Fitting a minibinder to a PucR helix-turn-helix domain

How does a small helical protein cover a patch of leucines and isoleucines while also satisfying the charged groups around it? Nonpolar side chains gain from being buried, whereas charged ones lose their water on burial and need partners in return. That is the problem posed by this site on a PucR C-terminal helix-turn-helix domain-containing protein from Blautia. All structures and outcomes here are computed, with each design judged at its predicted interface, and none is measured.

The target sequence, possibly one domain of the protein: MHGRLYGSHEKFCGRKQRSGDLCSGPRHDTAGYGRHTCAVSYTIELIRNHAHVTISHPALSVLDRYDCRNHTELKKTLKEYLNCERNYVKTAARLYIHRNSLLYRLKRIEELTGIDLDNEEIRLHLMLSYLLEE

The starting 92-residue minibinder: NDEEELDELFIEFLKLLKKFFKKAKKPKRIIKIVEKVAKNKKFRRKYPLHLQALVYKYDYEDEELQKMANEIFKVFKKIVKLKIKIKKKKKQ

This is the structural model for those sequences.
């Protein structure tokens, strides 16, 4: 069974689905701009196909591979910590874990990835990277 | 001047992005992130590509959203072009 038939049951470290909508030629003479032009559609498809690889922070891949091998949730933990604006109590509550467990996970995340979670630019890059995966 | 024009383009870009994500019914946290990028001059110069990619992530199957994405892309292109122009002047 491929997990569930419906809903958000399977999450992979993987590529985003491709739209497949390539150039259909120039806009028909009088047709409105319902669709992207040929060159724009090609550019959009390139961005869509490569966004998670080329512009995402590599820490997400590191954590995803570690989590898959070790059956841990460090990638999810980092996501919730950032979404909770680094509030330990709120983050631990959302994850249904004790505060001490959260602190340990955050230490492991920084050790595995080499990132400094007190750095605003790193946090912004990570948050954008998570959004691009959703 | 070019720096002032770039700031005006980012203001327009942000406005269009907020309208797009509200129309697409996306969570307020995306809008907060867009605002964080817009408020910091360093981030405005670094992250427009990420923001444009987010637009394209959500423009499927809605002709109105696709039209809005086209307008956002036009502003994005102006931003990139102007950033290149400014960078060339500073290297001289």
């Amino acid at each position: 069974m491929h997990g569930r038939l419906y809903g958000s049951h399977e999450k992979f470290c993987g590529r985003k689905q491709r739209s497949g909508d390539l150039c259909s030629g120039p806009r028909h003479d009088t047709a409105g701009y319902g669709r992207h032009t040929c060159a724009v559609s090609y550019t959009i498809e390139l961005i869509r196909n490569h966004a998670h690889v080329t512009i995402s922070h590599p820490a997400l891949s590191v954590l995803d591979r570690y989590d898959c091998r070790n059956h841990t949730e460090l990638k999810k933990t980092l996501k919730e910590y950032l979404n909770c604006e680094r509030n330990y109590v709120k983050t631990a509550a959302r994850l249904y874990i004790h505060r001490n467990s959260l602190l340990y996970r955050l230490k492991r995340i920084e050790e595995l990835t080499g990132i400094d979670l007190d750095n605003e630019e790193i946090r912004l890059h990570l948050m954008l990277s998570y959004l691009l995966e959703e | 001047n070019d720096e002032e024009e770039l700031d005006e383009l980012f203001i327009e870009f942000l406005k269009l992005l907020k309208k797009f994500f509200k129309k697409a019914k996306k969570p307020k946290r995306i809008i907060k992130i867009v605002e964080k990028v817009a408020k910091n001059k360093k981030f405005r110069r670094k992250y427009p590509l990420h923001l444009q990619a987010l637009v394209y992530k959500y423009d499927y199957e809605d002709e109105e959203l696709q039209k809005m994405a086209n307008e956002i892309f036009k502003v994005f292109k102006k931003i990139v072009k102007l950033k290149i122009k400014i960078k060339k002047k500073k290297k001289q």

At the outset, the binder's second and third helices lie against the target's Leu124, Leu128, Leu131 and Leu132, with salt bridges to its Arg48, Glu121 and Glu134. Each trial makes one or more swaps in the running best, which is initially this design.

What happens when the binder takes p.Ile30Lys/p.Lys46Leu/p.Leu54Val/p.Tyr58Phe? The set is computed to be strongly unfavorable. Beforehand, binder Ile30 and Leu54 rest on target Leu131, binder Tyr58 grazes it, and binder Lys46 pairs with target Glu121. Afterward the complex cannot be modelled reliably. A charge beside a leucine and a lost salt bridge are both plausible costs, but neither can be singled out.

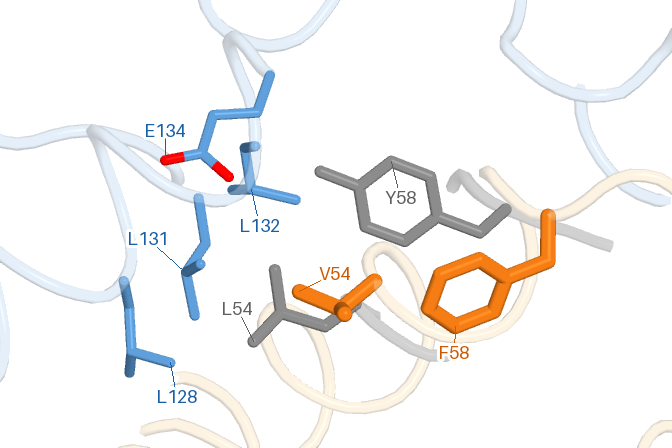
Swaps p.Leu54Val/p.Tyr58Phe near target Leu128, Leu131, Leu132 and Glu134, with old side chains gray, new ones orange and target residues blue. In every panel, a dashed line is a polar contact in that particular model; some don't hold up in repeat predictions, and the text doesn't count them.

What does p.Asp59Met do in a binder loop? Predicted binding is about unchanged. Aspartate forms a salt bridge with target Arg48, while methionine finds no lasting partner and the binder shifts. The bridge seems dispensable, perhaps because water competes well for such charges.

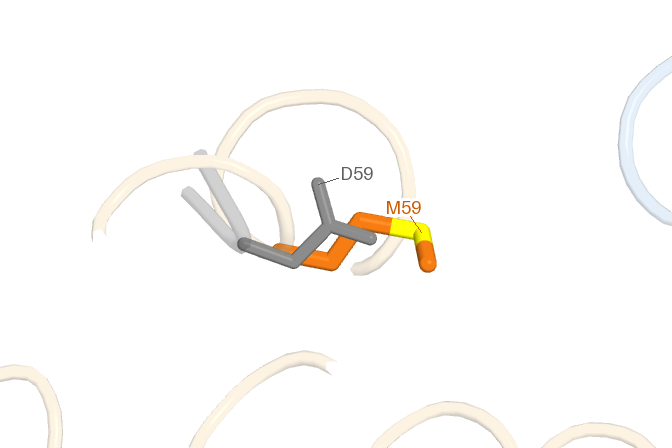
The p.Asp59Met swap, with the old binder laid onto the new pose and no target residue close enough to draw.

How does p.Ile33Met fare in the binder's second helix? It is predicted to diminish binding. Isoleucine sits on target Leu128 and Leu131, and methionine also reaches Leu124 and Met127 as the pose moves. Touching more need not mean fitting better: a compact, branched side chain may suit this surface more than a flexible one.

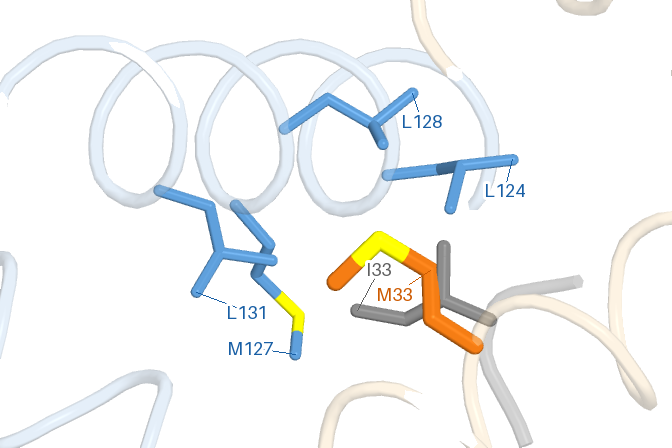
The p.Ile33Met swap by target Leu124, Met127, Leu128 and Leu131, with the old binder overlaid on the new pose.

What follows from p.Arg29His in the same helix? The swap is computed to be unfavorable. The binder's arginine pairs with target Glu134, whereas histidine leans on Leu131 instead. Being shorter and mostly neutral, histidine is probably a poor substitute at this polar edge.

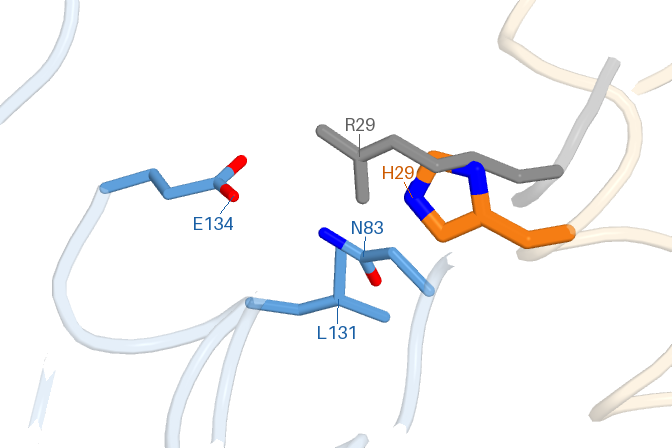
The p.Arg29His swap near target Asn83, Leu131 and Glu134.

How does the binder's third helix respond to p.Lys46Arg? The change is computed to be roughly neutral. Lysine both lies against target Glu121 and forms a salt bridge with it. Arginine keeps the bridge, which suggests that either long, positive side chain serves.

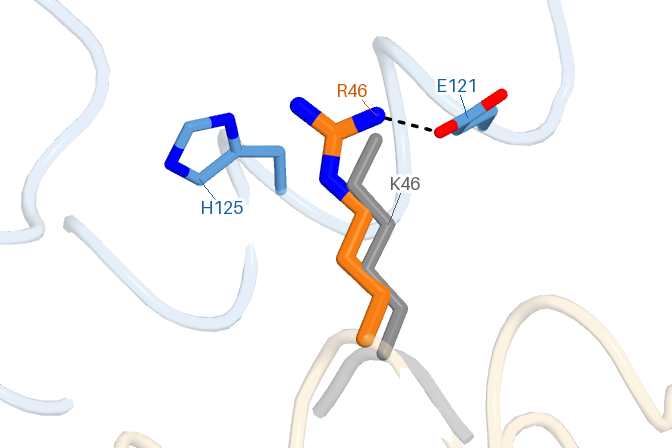
The p.Lys46Arg swap beside target Glu121 and His125.

What is the effect of p.Leu49Ala, further along that helix? Predicted binding hardly moves. The binder's leucine rests against target Ile55, which alanine only brushes. That contact apparently contributes little in this pose.

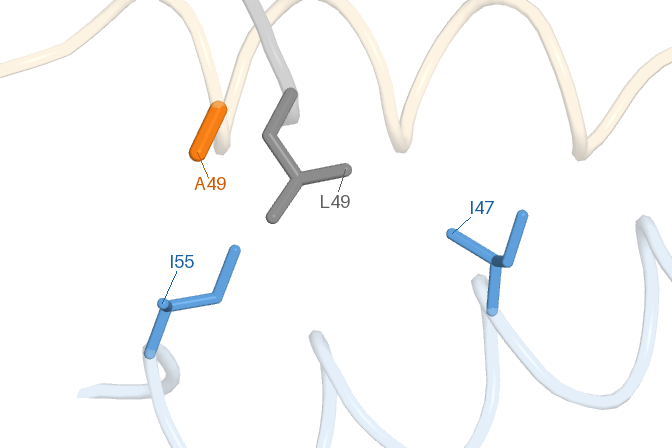
The p.Leu49Ala swap near target Ile47 and Ile55.

What comes of p.Leu54Phe? It is predicted to diminish binding sharply. Binder Leu54 nestles against target Leu131 and Leu132, and with phenylalanine no dependable pose emerges. Both are hydrophobic, so the likely difficulty is fitting a broad, rigid ring into the space.

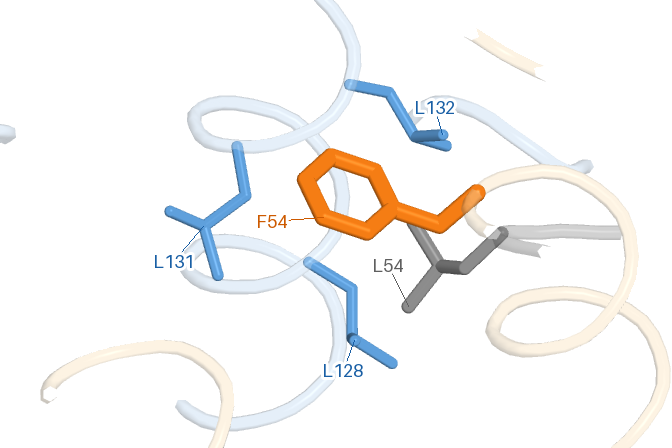
The p.Leu54Phe swap among target Leu128, Leu131 and Leu132.

How does p.Lys46Val compare with the running best? It is computed to be unfavorable. The binder's valine makes no stable contact, so the salt bridge to target Glu121 disappears, and binder Tyr56 leaves target Ile44 and Ile47 despite new contacts elsewhere. Since arginine is tolerated here, reach and positive charge seem to matter.

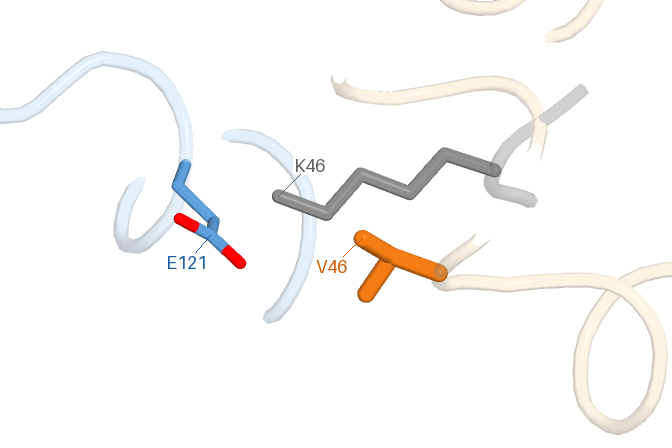
The p.Lys46Val swap near target Glu121.

What does the model make of p.Ile33Asp? A large loss of binding is predicted. The binder's isoleucine covers target Leu128 and Leu131, while the aspartate variant yields no trustworthy complex. Burying a carboxylate among leucines, which offer it no partner, is probably costly.

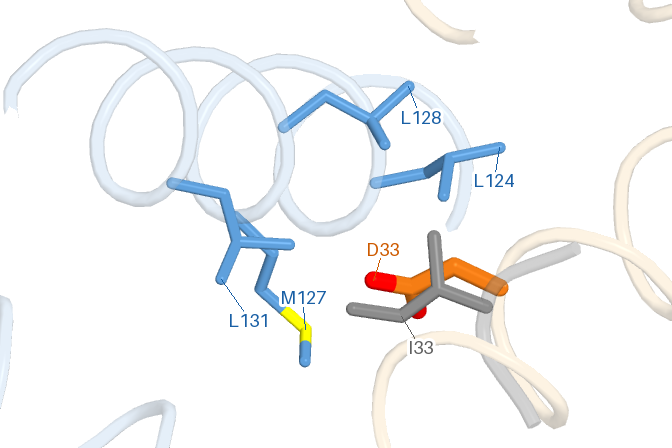
The p.Ile33Asp swap facing target Leu124, Met127, Leu128 and Leu131.

What happens with p.Lys57Trp in the binder's third helix? This swap is predicted to diminish binding. Lysine lies against target Leu132 and Glu134 and hydrogen bonds to the backbone of both, though it is near the like charge of target Lys16. Tryptophan still touches Leu132 but keeps only the hydrogen bond to Glu134. Lysine's slender shape and polar tip appear worth any repulsion.

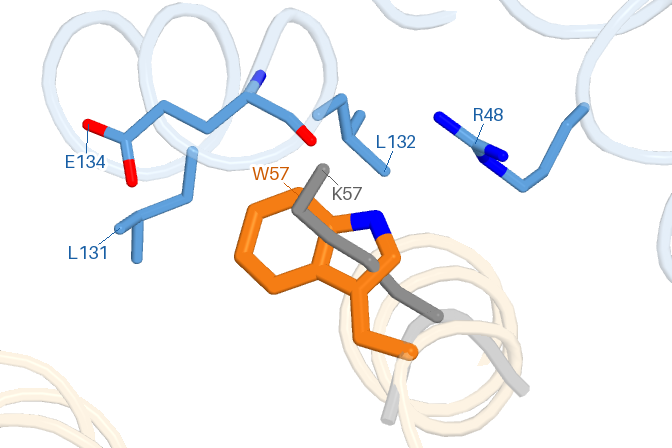
The p.Lys57Trp swap by target Arg48, Leu131, Leu132 and Glu134, with the old binder laid onto the new pose.

And what of p.Lys57Tyr? It is computed to be unfavorable. No reliable pose is found, so the fate of the contacts with target Leu132 and Glu134 is unknown. Both aromatic swaps suggest that this end of the target prefers a flexible amine.

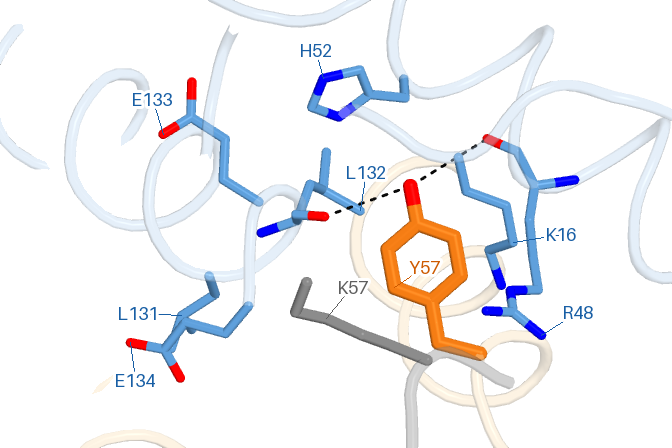
The p.Lys57Tyr swap, with target residues including Lys16, Leu132, Glu133 and Glu134.

How does p.Lys42Tyr turn out? It makes no clear difference to predicted binding. The binder's lysine forms a salt bridge with target Glu121, and tyrosine hydrogen bonds to that glutamate and lies against it. One polar interaction seems able to replace the other.

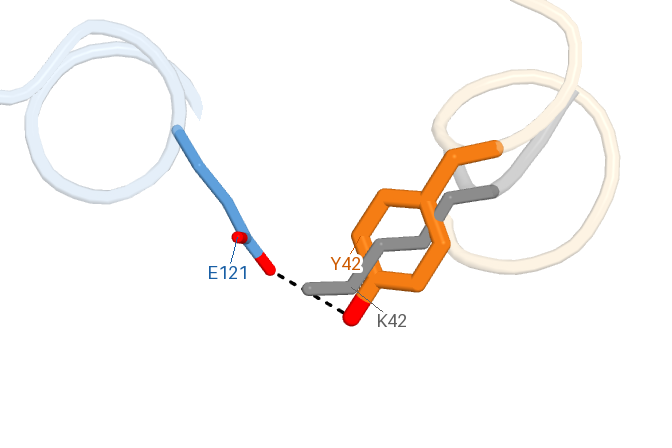
The p.Lys42Tyr swap beside target Glu121, with the old binder overlaid on the new pose.

What results from p.Leu54Ile? The computed effect is about neutral, and the running best remains the starting design. Like leucine, the binder's isoleucine contacts target Leu131 and Leu132. Set beside phenylalanine, this points to a space suited to an aliphatic group of leucine's size.

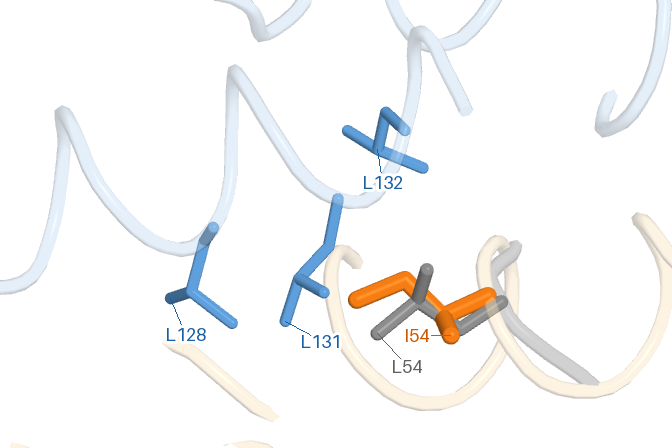
The p.Leu54Ile swap among target Leu128, Leu131 and Leu132.

Where does p.Leu49Trp lead? The model predicts diminished binding. The binder side chain trades target Ile55 for Ile47 and Ala51, while binder Tyr56 loses target Ile44 and Ile47. In this setting the indole may displace a neighbor's packing without making up for it.

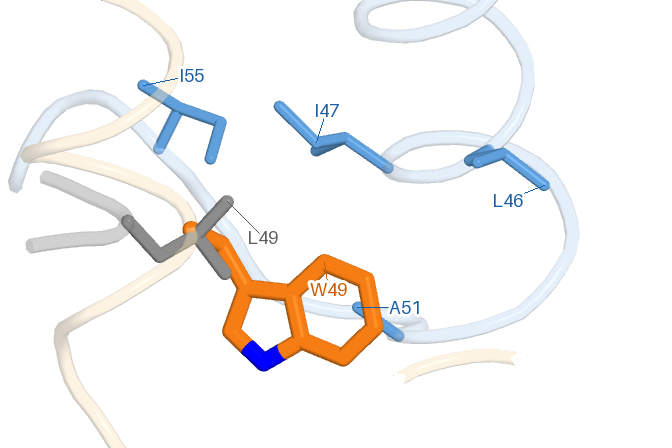
The p.Leu49Trp swap near target Leu46, Ile47, Ala51 and Ile55.

What does p.Tyr60Lys do in the binder's loop? It is predicted to boost binding and enters the running best. Tyrosine lies against target Arg48, whereas lysine has no persistent contact, and binder Tyr56 loses target Ile47 as the pose shifts. These contacts do not explain the gain.

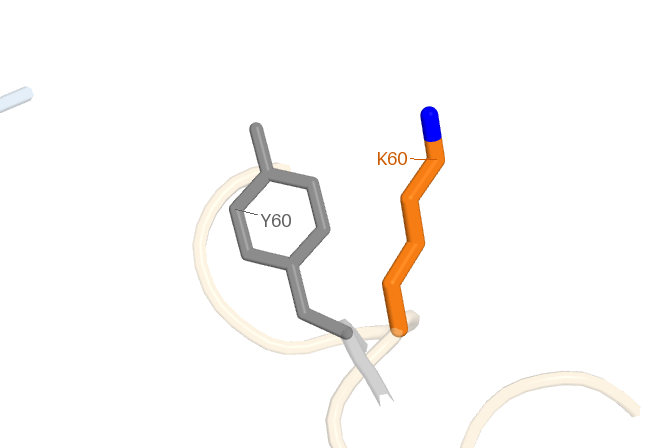
The p.Tyr60Lys swap, with the old binder laid onto the new pose and no target residue within drawing range.

How does p.Lys77Ile fare in the binder's fourth helix? It is computed to be unfavorable and is dropped. Neither side chain holds a contact with the target, although binder Tyr56 regains target Ile47. The interface offers no clear reason for the loss.

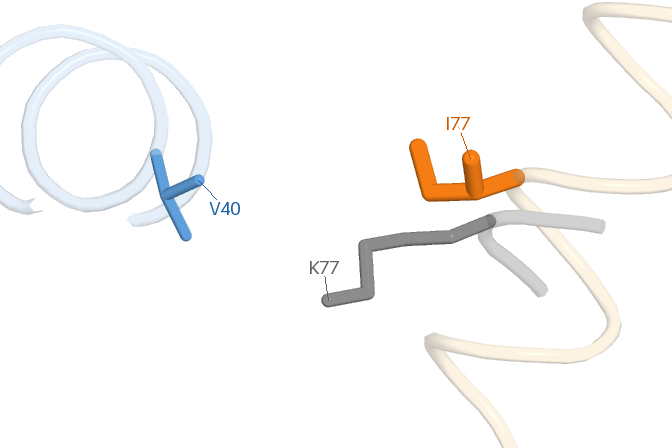
The p.Lys77Ile swap near target Val40.

What is the result of p.Ala53Leu in the third helix? This swap is computed to be favorable and is carried forward. The binder's alanine only skims target Ile47, Ile55 and Leu132, while leucine settles against Val40, Ile44, Ile55 and Leu132. It probably fills an underused hydrophobic hollow. As the pose adjusts, binder Asp59 gives up its bridge to target Arg48, again suggesting that this pair is expendable.

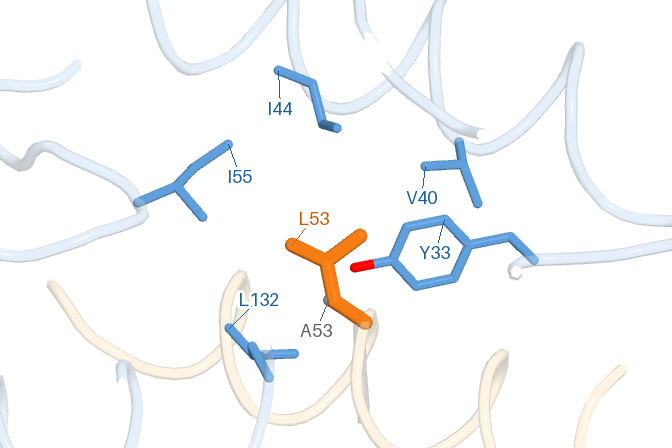
The p.Ala53Leu swap among target Val40, Ile44, Ile55 and Leu132, with the old binder overlaid on the new pose.

What happens with p.Val37Ile/p.Phe43Tyr/p.Leu49Tyr/p.Tyr56Leu? Together they are predicted to boost binding, and all join the running best. Binder Ile37 stays on target Leu124. Binder Tyr43 keeps phenylalanine's contacts with target Glu120, Glu121 and Leu124 and adds a hydrogen bond to Glu120. Binder position 49, by now on target Ile47, spreads to Leu46 and Ala51, so an aromatic ring can be accommodated there. Binder position 56 extends from target Val40 to Ala39 and His36, with a backbone hydrogen bond to the latter. Binder Lys36 also gains a salt bridge to target Glu120. Better polar pairing and broader packing could both help, but no single swap can take the credit.

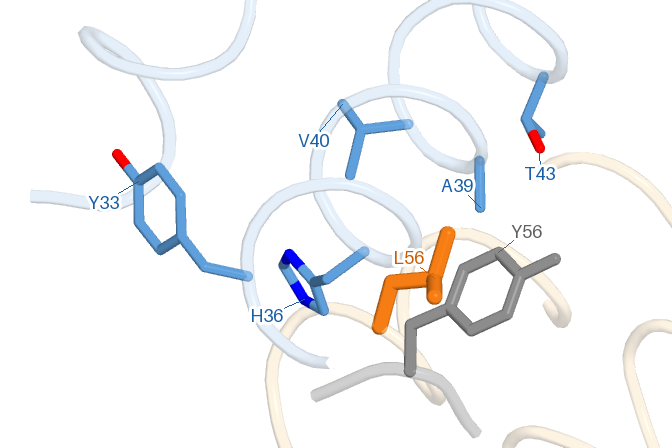
The p.Tyr56Leu swap near target Tyr33, His36, Ala39, Val40 and Thr43.

How does the binder respond to p.Tyr43Phe/p.Tyr47Arg/p.Leu51Ile/p.Phe73Met? The combination is computed to be strongly unfavorable and is not kept. In the running best, binder Tyr43 hydrogen bonds to target Glu120, and binder Tyr47 does so to Glu121 while contacting Val53, Leu124, His125 and Leu128. Binder Leu51 grazes target Leu128, and binder Phe73 rests on target Ala39 and Tyr42. The variant has no credible pose. Replacing the well-packed Tyr47 with a charge is a reasonable suspect, though its effect is not isolated.

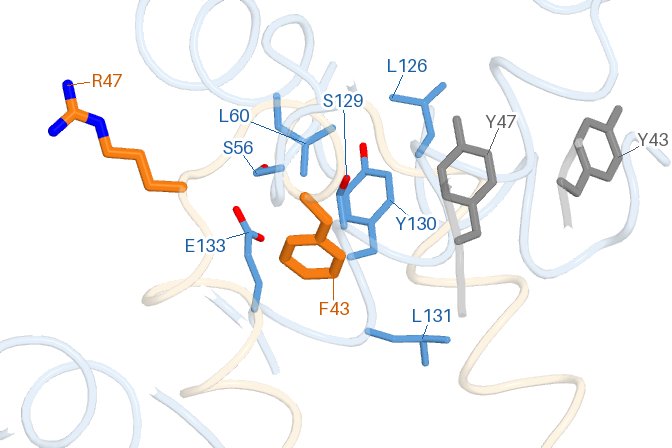
Swaps p.Tyr47Arg/p.Tyr43Phe, with the variant laid onto the earlier pose and target residues including Leu126, Ser129, Tyr130 and Leu131.

The best design overall carries p.Val37Ile/p.Phe43Tyr/p.Leu49Tyr/p.Ala53Leu/p.Tyr56Leu/p.Tyr60Lys. Its interface is modelled with confidence, and it is predicted to bind far better than the start.

Its sequence: NDEEELDELFIEFLKLLKKFFKKAKKPKRIIKIVEKIAKNKKYRRKYPYHLQLLVLKYDKEDEELQKMANEIFKVFKKIVKLKIKIKKKKKQ

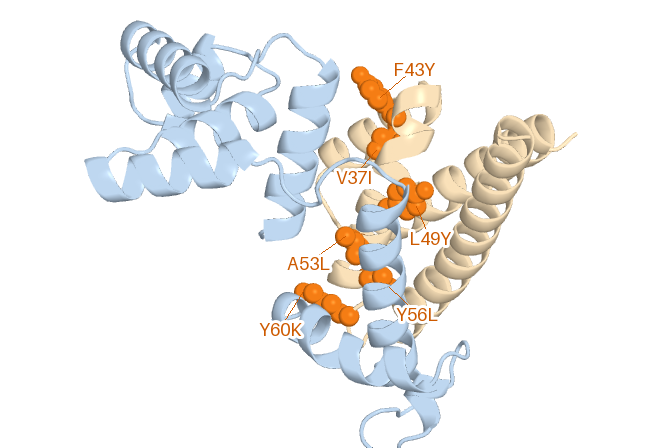
The whole final complex, with the target pale blue, the binder pale orange and side chains that differ from the start as orange spheres.

For this target, the predictions favor a closely fitted aliphatic center: isoleucine at binder position 33 against target Leu124, Met127 and Leu128, leucine at binder position 53 against target Ile55 and Leu132, and leucine or isoleucine at binder position 54 against target Leu131 and Leu132. Binder Tyr43 and Tyr47 combine packing with hydrogen bonds to target Glu120 and Glu121, while binder Tyr49, Leu56, Phe73 and Phe76 cover the target helix bearing Ala39, Tyr42 and Leu46, although none of these is tested alone.

At the edges, the predictions favor lysine or arginine at binder position 46 and lysine or tyrosine at 42, both facing target Glu121, along with arginine at binder position 29 and lysine at 57. Contacts with target Arg48 appear unnecessary. They disfavor aspartate or methionine at binder position 33, phenylalanine at 54, aromatic rings at 57, valine at 46, histidine at 29 and, in the settings tried, tryptophan at 49 and isoleucine at 77.